Mutating a nanobody against Crenothrix polyspora ferredoxin–NAD(+) reductase

The starting design is a nanobody (VHH) modelled against two helical stretches of ferredoxin–NAD(+) reductase from Crenothrix polyspora and the loops that follow them. All structures and binding outcomes here are computed, not measured.

Target sequence, possibly one domain of the protein: MLLVGTGTGLAPLVGIIYDALQQNHTGPIHLFHGSRDIDGLYLMNEMRELAVTVDNFYYTPCLSGENTATDLITGRAHDVAFAATPTLKGWRVYLCGHPEMVQQTQKKAYLKGASLSDIYTDAFHVNLPTVNVVSSNAF

Starting nanobody: EVQLVESGGGLVQTGDSLRLSCAASGSVISNSHVAWFRQAPGKQRELVARVNIRGKPNYADFAKVRFTISRDTAKQTVYLQMSSLRPEDTAVYYCAVLFDRKLYWGQGTQVTVSS

Structure prediction before any mutation:
């Protein structure tokens, strides 16, 4: 399983991870979580503890902005994920976060061999200033 | 609600053996990921041993020869058999269980090894 999330997109991915571990999933589970800054890497201690407690869960927190921490990888979560996974043939892929990340990652996951039926997405709806949406304040 | 209670700690001498127990409320040890951790004074908590949902054990380097993790699903209990204890093994020992989308921790049991 490959899971890539940005910002608050971590929350649904954590639920998927726990369900897989409870259901006796024994294949590798790789979580890549990205944020622009360290404050957006919430639940980092919990995910690190989980990765030590179970033998098939791997956690990689990523900073796409300025990174002064020595234990964090610099880069966007999906770029780091694809560098670490040379093929996605036979993998289930879960993507949650910013729409552009989800769209780009979905396309690349398919090109790396993931079946379309094995790619699951949950993109944020982001109200951008350039979008003609009168209800942009209705979050 | 899941509760984990560690027991079997105490004061022992260098070279002694101890068996730690972690008793779980309910039927949570079956088909679960289980681990033992320890925390010495002034140090970060560290893995001692884990056993995955299929029963395969994995050990920290310092524990590979001297310690054995096991579980008894009939008693809903996890064990850590420790042998050839050393003063550096002095710590609070915690069990952890992954169950129902949550990682549960016990309160810990103190192990003190005198020279």
């Amino acid at each position: 399983m490959l899971l890539v999330g940005t910002g608050t997109g971590l929350a649904p991915l954590v639920g998927i991870i726990y369900d897989a571990l409870q259901q006796n999933h024994t294949g590798p589970i790789h979580l890549f979580h990205g944020s622009r800054d360290i404050d957006g890497l919430y639940l980092m201690n919990e995910m690190r503890e989980l990765a030590v407690t179970v033998d098939n869960f791997y956690y990689t927190p990523c900073l796409s902005g300025e990174n002064t921490a020595t234990d964090l990888i610099t880069g966007r979560a999906h770029d780091v994920a694809f560098a670490a996974t040379p093929t996605l043939k036979g993998w289930r892929v879960y993507l949650c976060g910013h729409p552009e990340m989800v769209q780009q990652t979905q396309k690349k996951a398919y090109l790396k061999g993931a079946s379309l039926s094995d790619i699951y997405t949950d993109a944020f709806h982001v109200n951008l200033p350039t979008v003609n949406v009168v209800s942009s304040n209705a979050f | 609600e899941v509760q984990l209670v560690e027991s079997g700690g105490g004061l022992v001498q260098t070279g002694d053996s101890l068996r730690l127990s972690c008793a779980a409320s309910g039927s949570v040890i079956s088909n679960s990921h289980v681990a033992w951790f320890r925390q010495a004074p002034g140090k970060q908590r560290e893995l001692v041993a884990r056993v995955n949902i299929r029963g395969k054990p994995n050990y920290a380097d310092f524990a590979k020869v001297r310690f054995t993790i096991s579980r008894d699903t009939a008693k809903q209990t996890v064990y850590l058999q420790m042998s050839s204890l050393r003063p550096e093994d002095t710590a609070v020992y915690y069990c952890a269980v992954l169950f129902d989308r949550k990682l549960y921790w016990g309160q810990g049991t103190q192990v003190t090894v005198s020279s």

Residues are numbered sequentially along each chain, not by an antibody scheme. In the binder's CDR3, Arg101 lies against target Gly15 and Tyr18 and forms a salt bridge with Asp19. Binder Leu98 meets target Tyr18, Leu21 and Leu50, and binder Leu103 rests on target Glu49 and Thr53.

In CDR2, Arg50 hydrogen-bonds to the target backbone, Asn52 bonds to target Asp55, and Ile53 and Arg54 touch target Asn24 and Thr26, respectively. His33 of CDR1 sits against target Val54. From the framework, Phe37 and Leu47 contact target Val52, and Arg45 pairs with target Glu49. Each round mutates the best design so far, called the template, and is compared with it.

Round 1. Does tyrosine in place of Asp100 make the binder less effective at binding the target?

Prediction: No, about equally effective. Asp100 in CDR3 only grazes target Gln22. With tyrosine there, a backbone hydrogen bond forms to Gln22, and binder Arg54 gains a contact with target Asn24. These additions bring no clear predicted benefit, so the starting design remains the template.

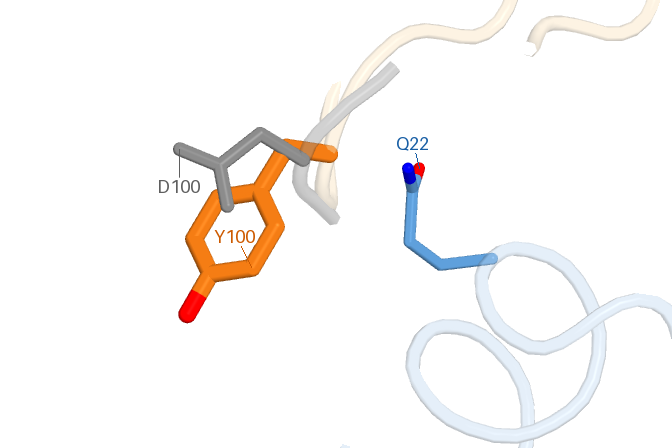
Tyrosine in place of Asp100 near target Gln22, with the old side chain in gray, the new one in orange and the target in blue. Only one of the repeated predictions is pictured each time, with dashes for its possible hydrogen bonds; the description keeps to bonds found in a majority of the models.

Round 2. Suppose the binder has tyrosine in place of Arg50. What happens to its binding?

Prediction: It probably weakens greatly. Arg50 in CDR2 hydrogen-bonds to the backbone of target Val52 and Val54 and lies against Val54 and Asp55. The variant cannot be placed reliably on the target. Arginine offers backbone carbonyls several hydrogen-bond donors on a flexible chain, an arrangement that a rigid ring with one hydroxyl probably cannot copy. Arg50 stays.

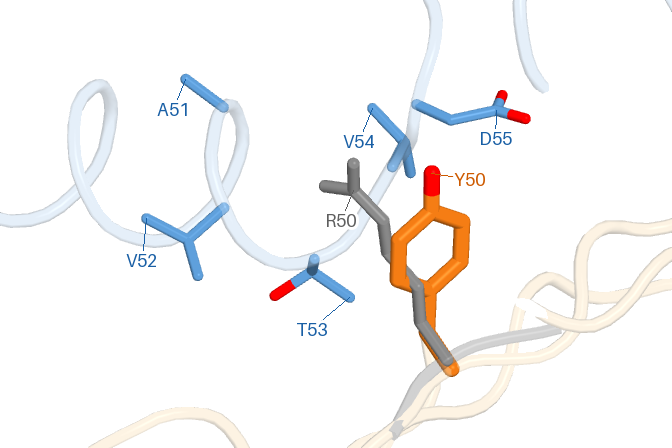
Tyrosine in place of Arg50, laid onto the template's pose beside target Ala51 through Asp55.

Round 3. What is the verdict on threonine in place of Asn52 with serine in place of Ile53: tighter, looser or the same binding?

Prediction: Much looser. In the template's CDR2, Asn52 touches and hydrogen-bonds to target Asp55, while Ile53 leans on target Asn24. No dependable bound arrangement emerges for the variant. Threonine may lack the amide's reach, and serine offers less surface than isoleucine, but their effects cannot be separated. Neither is kept.

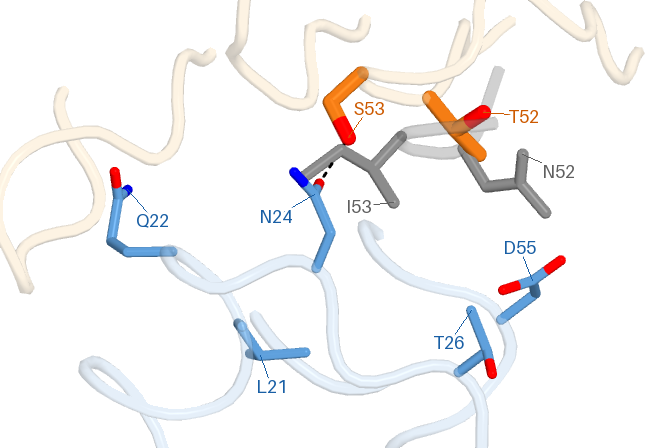
Threonine in place of Asn52 and serine in place of Ile53, with target Leu21, Gln22, Asn24, Thr26 and Asp55.

Round 4. Is the target bound less tightly with lysine in place of Pro57 and glycine in place of Asp100 in the binder?

Prediction: No, more tightly. Position 57 in CDR2 has no consistent target contact before or after. In CDR3, Asp100 brushes target Gln22, and glycine brushes Tyr18 and Gln22. Such faint contacts do not explain the gain. Removing proline and adding glycine both free the backbone, which might let the loops settle better. The two mutations enter the template together.

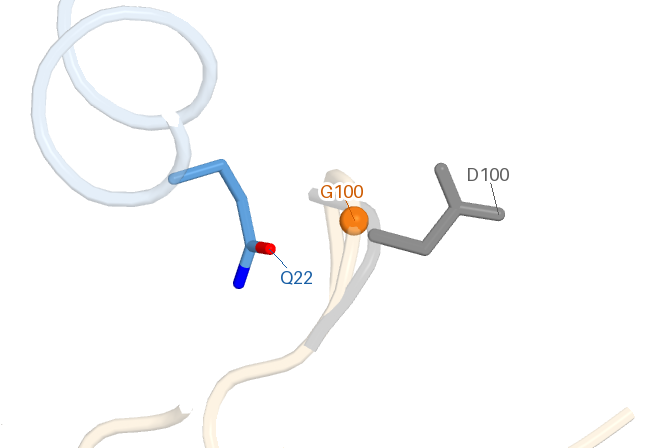
Glycine in place of Asp100, next to target Gln22.

Round 5. Which way does binding move with tyrosine in place of Arg50, arginine in place of Ile53 and methionine in place of Gly100?

Prediction: Sharply downward. In the template, Arg50 bonds to the backbone of target Val52, Ile53 contacts target Asn24, and Gly100 skims target Tyr18 and Gln22. The variant's position is too uncertain to assign new contacts. Tyrosine at 50 is a likely cause, given round 2, though the other mutations may contribute. The template is unchanged.

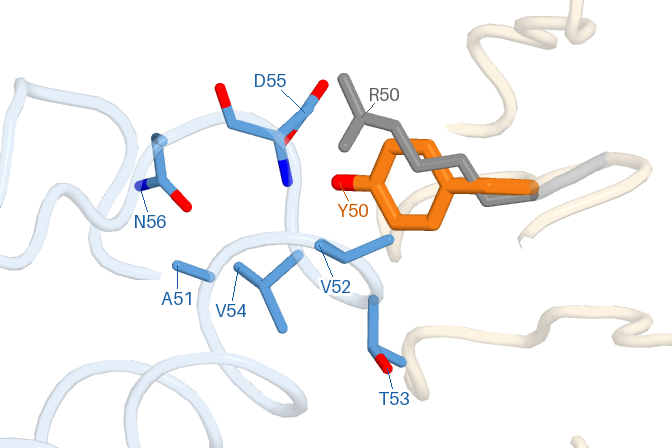
Tyrosine in place of Arg50, superimposed on the template's pose near target Ala51 through Asn56.

Round 6. Does tyrosine in place of Arg101 make the binder less effective?

Prediction: No, about as effective as before. Arg101 in CDR3 contacts target Gly15 and Tyr18 and forms a salt bridge with Asp19. Tyrosine lies against Tyr18 and Asp19 and hydrogen-bonds to the latter. A ring with a neutral donor seems to compensate for the lost ion pair, suggesting that positive charge is optional here. The template keeps arginine.

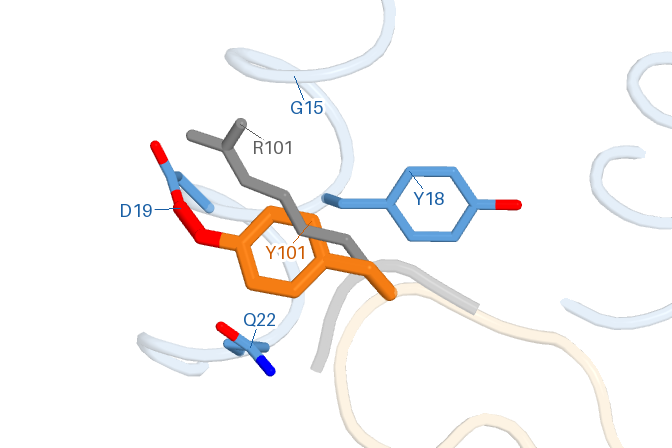
Tyrosine in place of Arg101, among target Gly15, Tyr18, Asp19 and Gln22.

Round 7. Suppose the binder carries glutamate in place of Asn58 and tyrosine in place of Arg101. What happens to binding?

Prediction: It probably weakens. Asn58 in CDR2 lightly touches target Asp55, and binder Arg101 pairs with target Asp19. The variant has no trustworthy placement. Since the tyrosine alone changes little on this same template, suspicion falls on the glutamate or on the combination. It puts an acid near target Asp55, but the contacts cannot establish that as the cause. The pair is dropped.

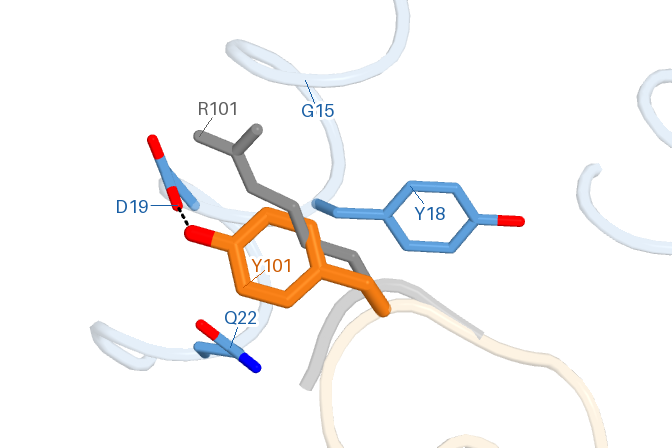
Tyrosine in place of Arg101, shown with target Gly15, Tyr18, Asp19 and Gln22.

Round 8. What is the verdict on glutamine in place of Asn31: tighter, looser or the same?

Prediction: About the same. Neither side chain keeps a steady contact with the target from this CDR1 position. Glutamine retains the amide and adds one methylene, a modest change that presumably leaves the interface undisturbed. Asn31 is retained.

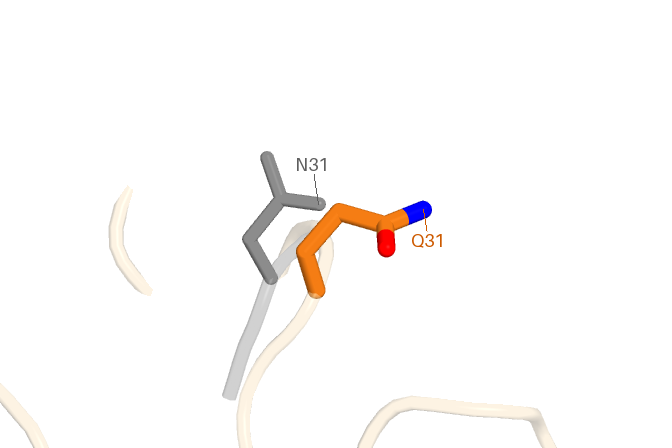
Glutamine in place of Asn31, with no target residue near enough to draw.

Round 9. Is the target held less tightly with valine in place of Asn31 and tyrosine in place of Gly100 in the binder?

Prediction: Yes, far less tightly. Asn31 has no stable target contact and Gly100 only just reaches target Tyr18 and Gln22, yet the variant finds no convincing pose. The old contacts do not account for so large a loss. Tyrosine at 100 is tolerated in round 1, although against aspartate and on a different template. Branched valine may disturb CDR1, losing glycine may constrain CDR3, or both. The template stands.

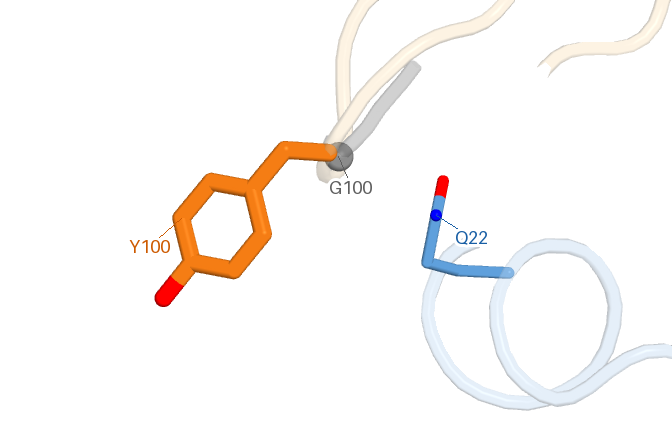
Tyrosine in place of Gly100, beside target Gln22.

Round 10. Which direction does binding take with tyrosine in place of Arg54?

Prediction: It stays roughly flat. Arginine and tyrosine both rest on target Thr26 from this CDR2 position. The contact appears to call for some side-chain surface more than for a charge, and either residue supplies that. The mutation is not carried forward.

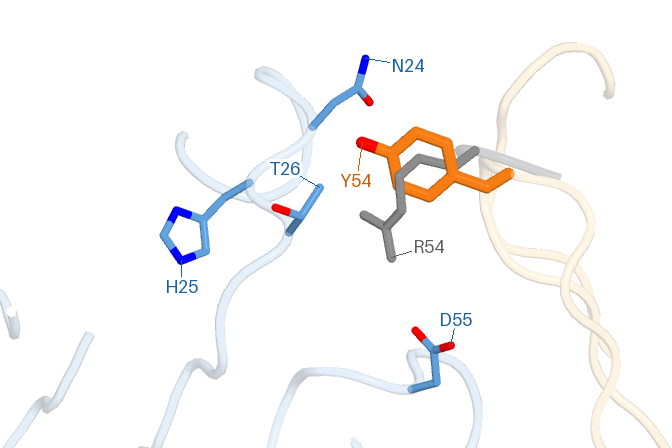
Tyrosine in place of Arg54, with target Asn24, His25, Thr26 and Asp55.

Round 11. Is the binder less effective with tryptophan in place of Arg50, threonine in place of Asn52 and asparagine in place of Phe99?

Prediction: Yes, far less effective. Binder Arg50 and Asn52 supply hydrogen bonds to the target's Val52 backbone and Asp55, respectively, while Phe99 in CDR3 hardly touches target Gln22. How the variant would sit is unresolved. Replacing both CDR2 donors is a plausible cause, consistent with rounds 2 and 3, but no single mutation can be blamed. All three are discarded.

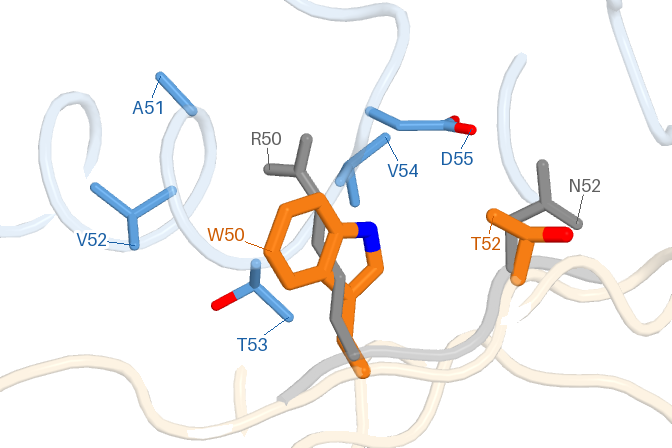
Tryptophan in place of Arg50 and threonine in place of Asn52, laid onto the template's pose by target Ala51 through Asp55.

Round 12. Suppose alanine is put in place of the binder's Val34. What happens to binding?

Prediction: It likely improves. Neither residue makes a lasting target contact from this CDR1 position, but binder Arg54 gains a hydrogen bond to target Asn24. The effect therefore looks indirect. This position usually faces a nanobody's core, where a smaller side chain could let neighbouring loops shift. Ala34 joins the template.

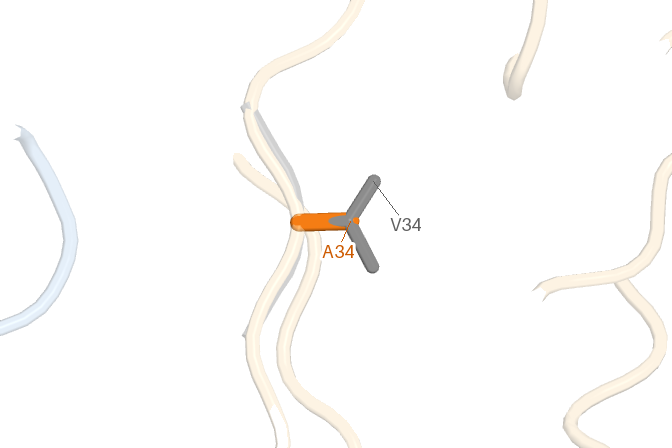
Alanine in place of Val34, with no target residue close enough to show.

Round 13. Is binding tighter, looser or the same with histidine in place of Ile53, valine in place of Leu98 and tyrosine in place of Arg101?

Prediction: Tighter. In CDR2, histidine keeps isoleucine's contact with target Asn24 and also reaches Thr26. In CDR3, the shorter valine stays on target Tyr18 and Leu21 but gives up Leu50. Tyrosine covers target Gly15, Tyr18 and Asp19, replacing the salt bridge to Asp19 with a hydrogen bond. Elsewhere, binder His33 loses a hydrogen bond to the backbone of target Leu21, and binder Arg54 loses its bond and packing with target Asn24. Histidine's polar ring may suit that polar loop, and valine may help the tyrosine settle, but the gain belongs to the set. All three pass into the template.

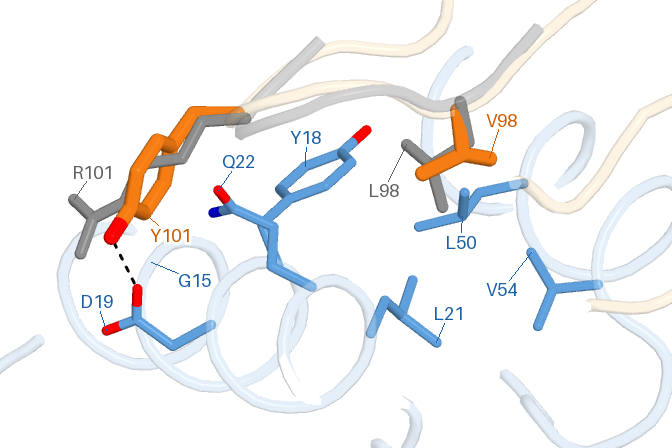
Tyrosine in place of Arg101 and valine in place of Leu98, with target residues including Gly15, Tyr18, Asp19, Leu21 and Leu50.

Round 14. Is the target bound less tightly with arginine in place of the binder's Leu103?

Prediction: Yes, much less tightly. Leu103 in CDR3 lies against target Glu49 and Thr53 and makes a backbone hydrogen bond to Tyr18. Arginine still touches Glu49 and adds a salt bridge to it, but loses the other two interactions. Binder Trp105 also leaves Glu49, while binder His53 gains a bond to the backbone of target Asn24. The new polar links apparently cannot repay the loss of leucine's compact, nonpolar fit. Leu103 stays.

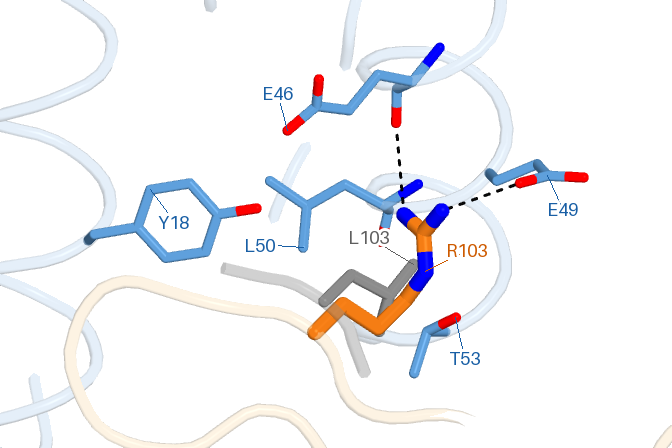
Arginine in place of Leu103, with target Tyr18, Glu46, Glu49, Leu50 and Thr53.

Round 15. Which way does binding move with aspartate in place of Asn52, serine in place of Gly100 and valine in place of Tyr101?

Prediction: Steeply downward. At 52, a hydrogen bond to target Asp55 gives way to two negative charges close together. At 100, the template's backbone bond to target Gln22 disappears, leaving faint contact with Tyr18 and Gln22. Valine at 101 merely grazes target Tyr18 and loses Gly15 and Asp19. Binder His53 also parts from target Thr26, although binder Lys56 gains a salt bridge with target Asp55. Each mutation could plausibly contribute to the loss, and none is kept.

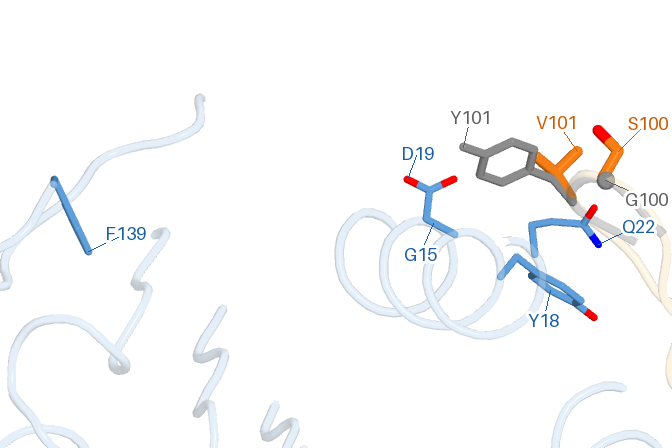
Valine in place of Tyr101 and serine in place of Gly100, with target Gly15, Tyr18, Asp19, Gln22 and Phe139.

Round 16. Does aspartate in place of both Asn31 and Asn58 make the binder less effective?

Prediction: No, about equally effective. Position 31 now brushes target Asn24 with either residue. At 58, a slight contact with target Asp55 becomes a close approach of like charges, seemingly tolerable at the edge of the interface. Charge alone is therefore a poor explanation for round 7, where glutamate's greater length or the different template may matter. Both asparagines remain.

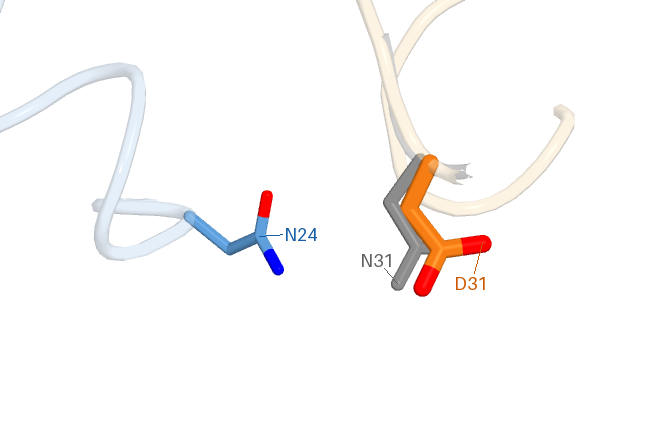
Aspartate in place of Asn31, near target Asn24.

Round 17. Suppose the binder has serine in place of Ala35. What happens to its binding?

Prediction: It probably weakens. Ala35 in CDR1 sits against target Thr53. Serine hydrogen-bonds to that threonine instead, and binder Arg54 loses contact with target Thr26. Stripping water from a hydroxyl has a cost, which the new bond may not recover at a spot suited to a methyl group. Alanine is kept.

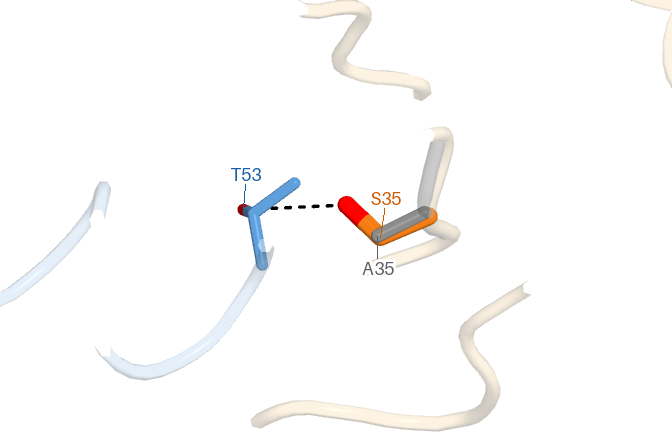
Serine in place of Ala35, beside target Thr53.

The best design is the template from round 13, predicted to bind far better than the start, with a confidently modelled interface. It carries alanine in place of Val34, histidine in place of Ile53, lysine in place of Pro57, valine in place of Leu98, glycine in place of Asp100 and tyrosine in place of Arg101.

Final nanobody: EVQLVESGGGLVQTGDSLRLSCAASGSVISNSHAAWFRQAPGKQRELVARVNHRGKKNYADFAKVRFTISRDTAKQTVYLQMSSLRPEDTAVYYCAVVFGYKLYWGQGTQVTVSS

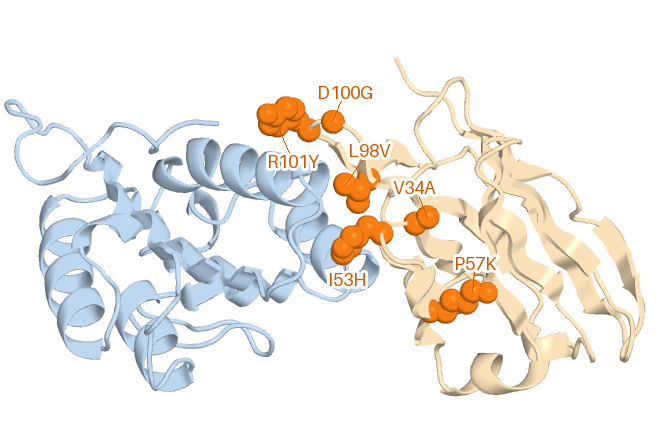
The whole final complex, with the target in pale blue, the binder in pale orange and side chains that differ from the start as orange spheres.

What does this target want from a binder? In CDR2, the predictions favor hydrogen-bond donors: Arg50 for the backbone of target Val52, and Asn52 for target Asp55. Binder His53 covers target Asn24 and Thr26, while position 54 accepts arginine or tyrosine.

Along the target's Glu49 to Val54 stretch, they favor close, largely nonpolar packing from binder His33, Ala35, Phe37, Leu47, Leu103 and Trp105. On the other helix, they favor an aliphatic residue at binder position 98 against target Tyr18 and Leu21, and a large donor at 101, tyrosine or arginine, that reaches target Asp19. Alanine at binder position 34 appears to help indirectly. Binder Lys57 and Gly100 are supported only as a pair, and His53, Val98 and Tyr101 improve predicted binding as a group.

The predictions argue against tyrosine at binder position 50, arginine at 103 and serine at 35. Every combination that replaces Asn52 also fares badly. On this surface, a new hydrogen bond or salt bridge is not expected to tighten binding if it costs a well-fitted nonpolar contact such as that of Ala35 or Leu103.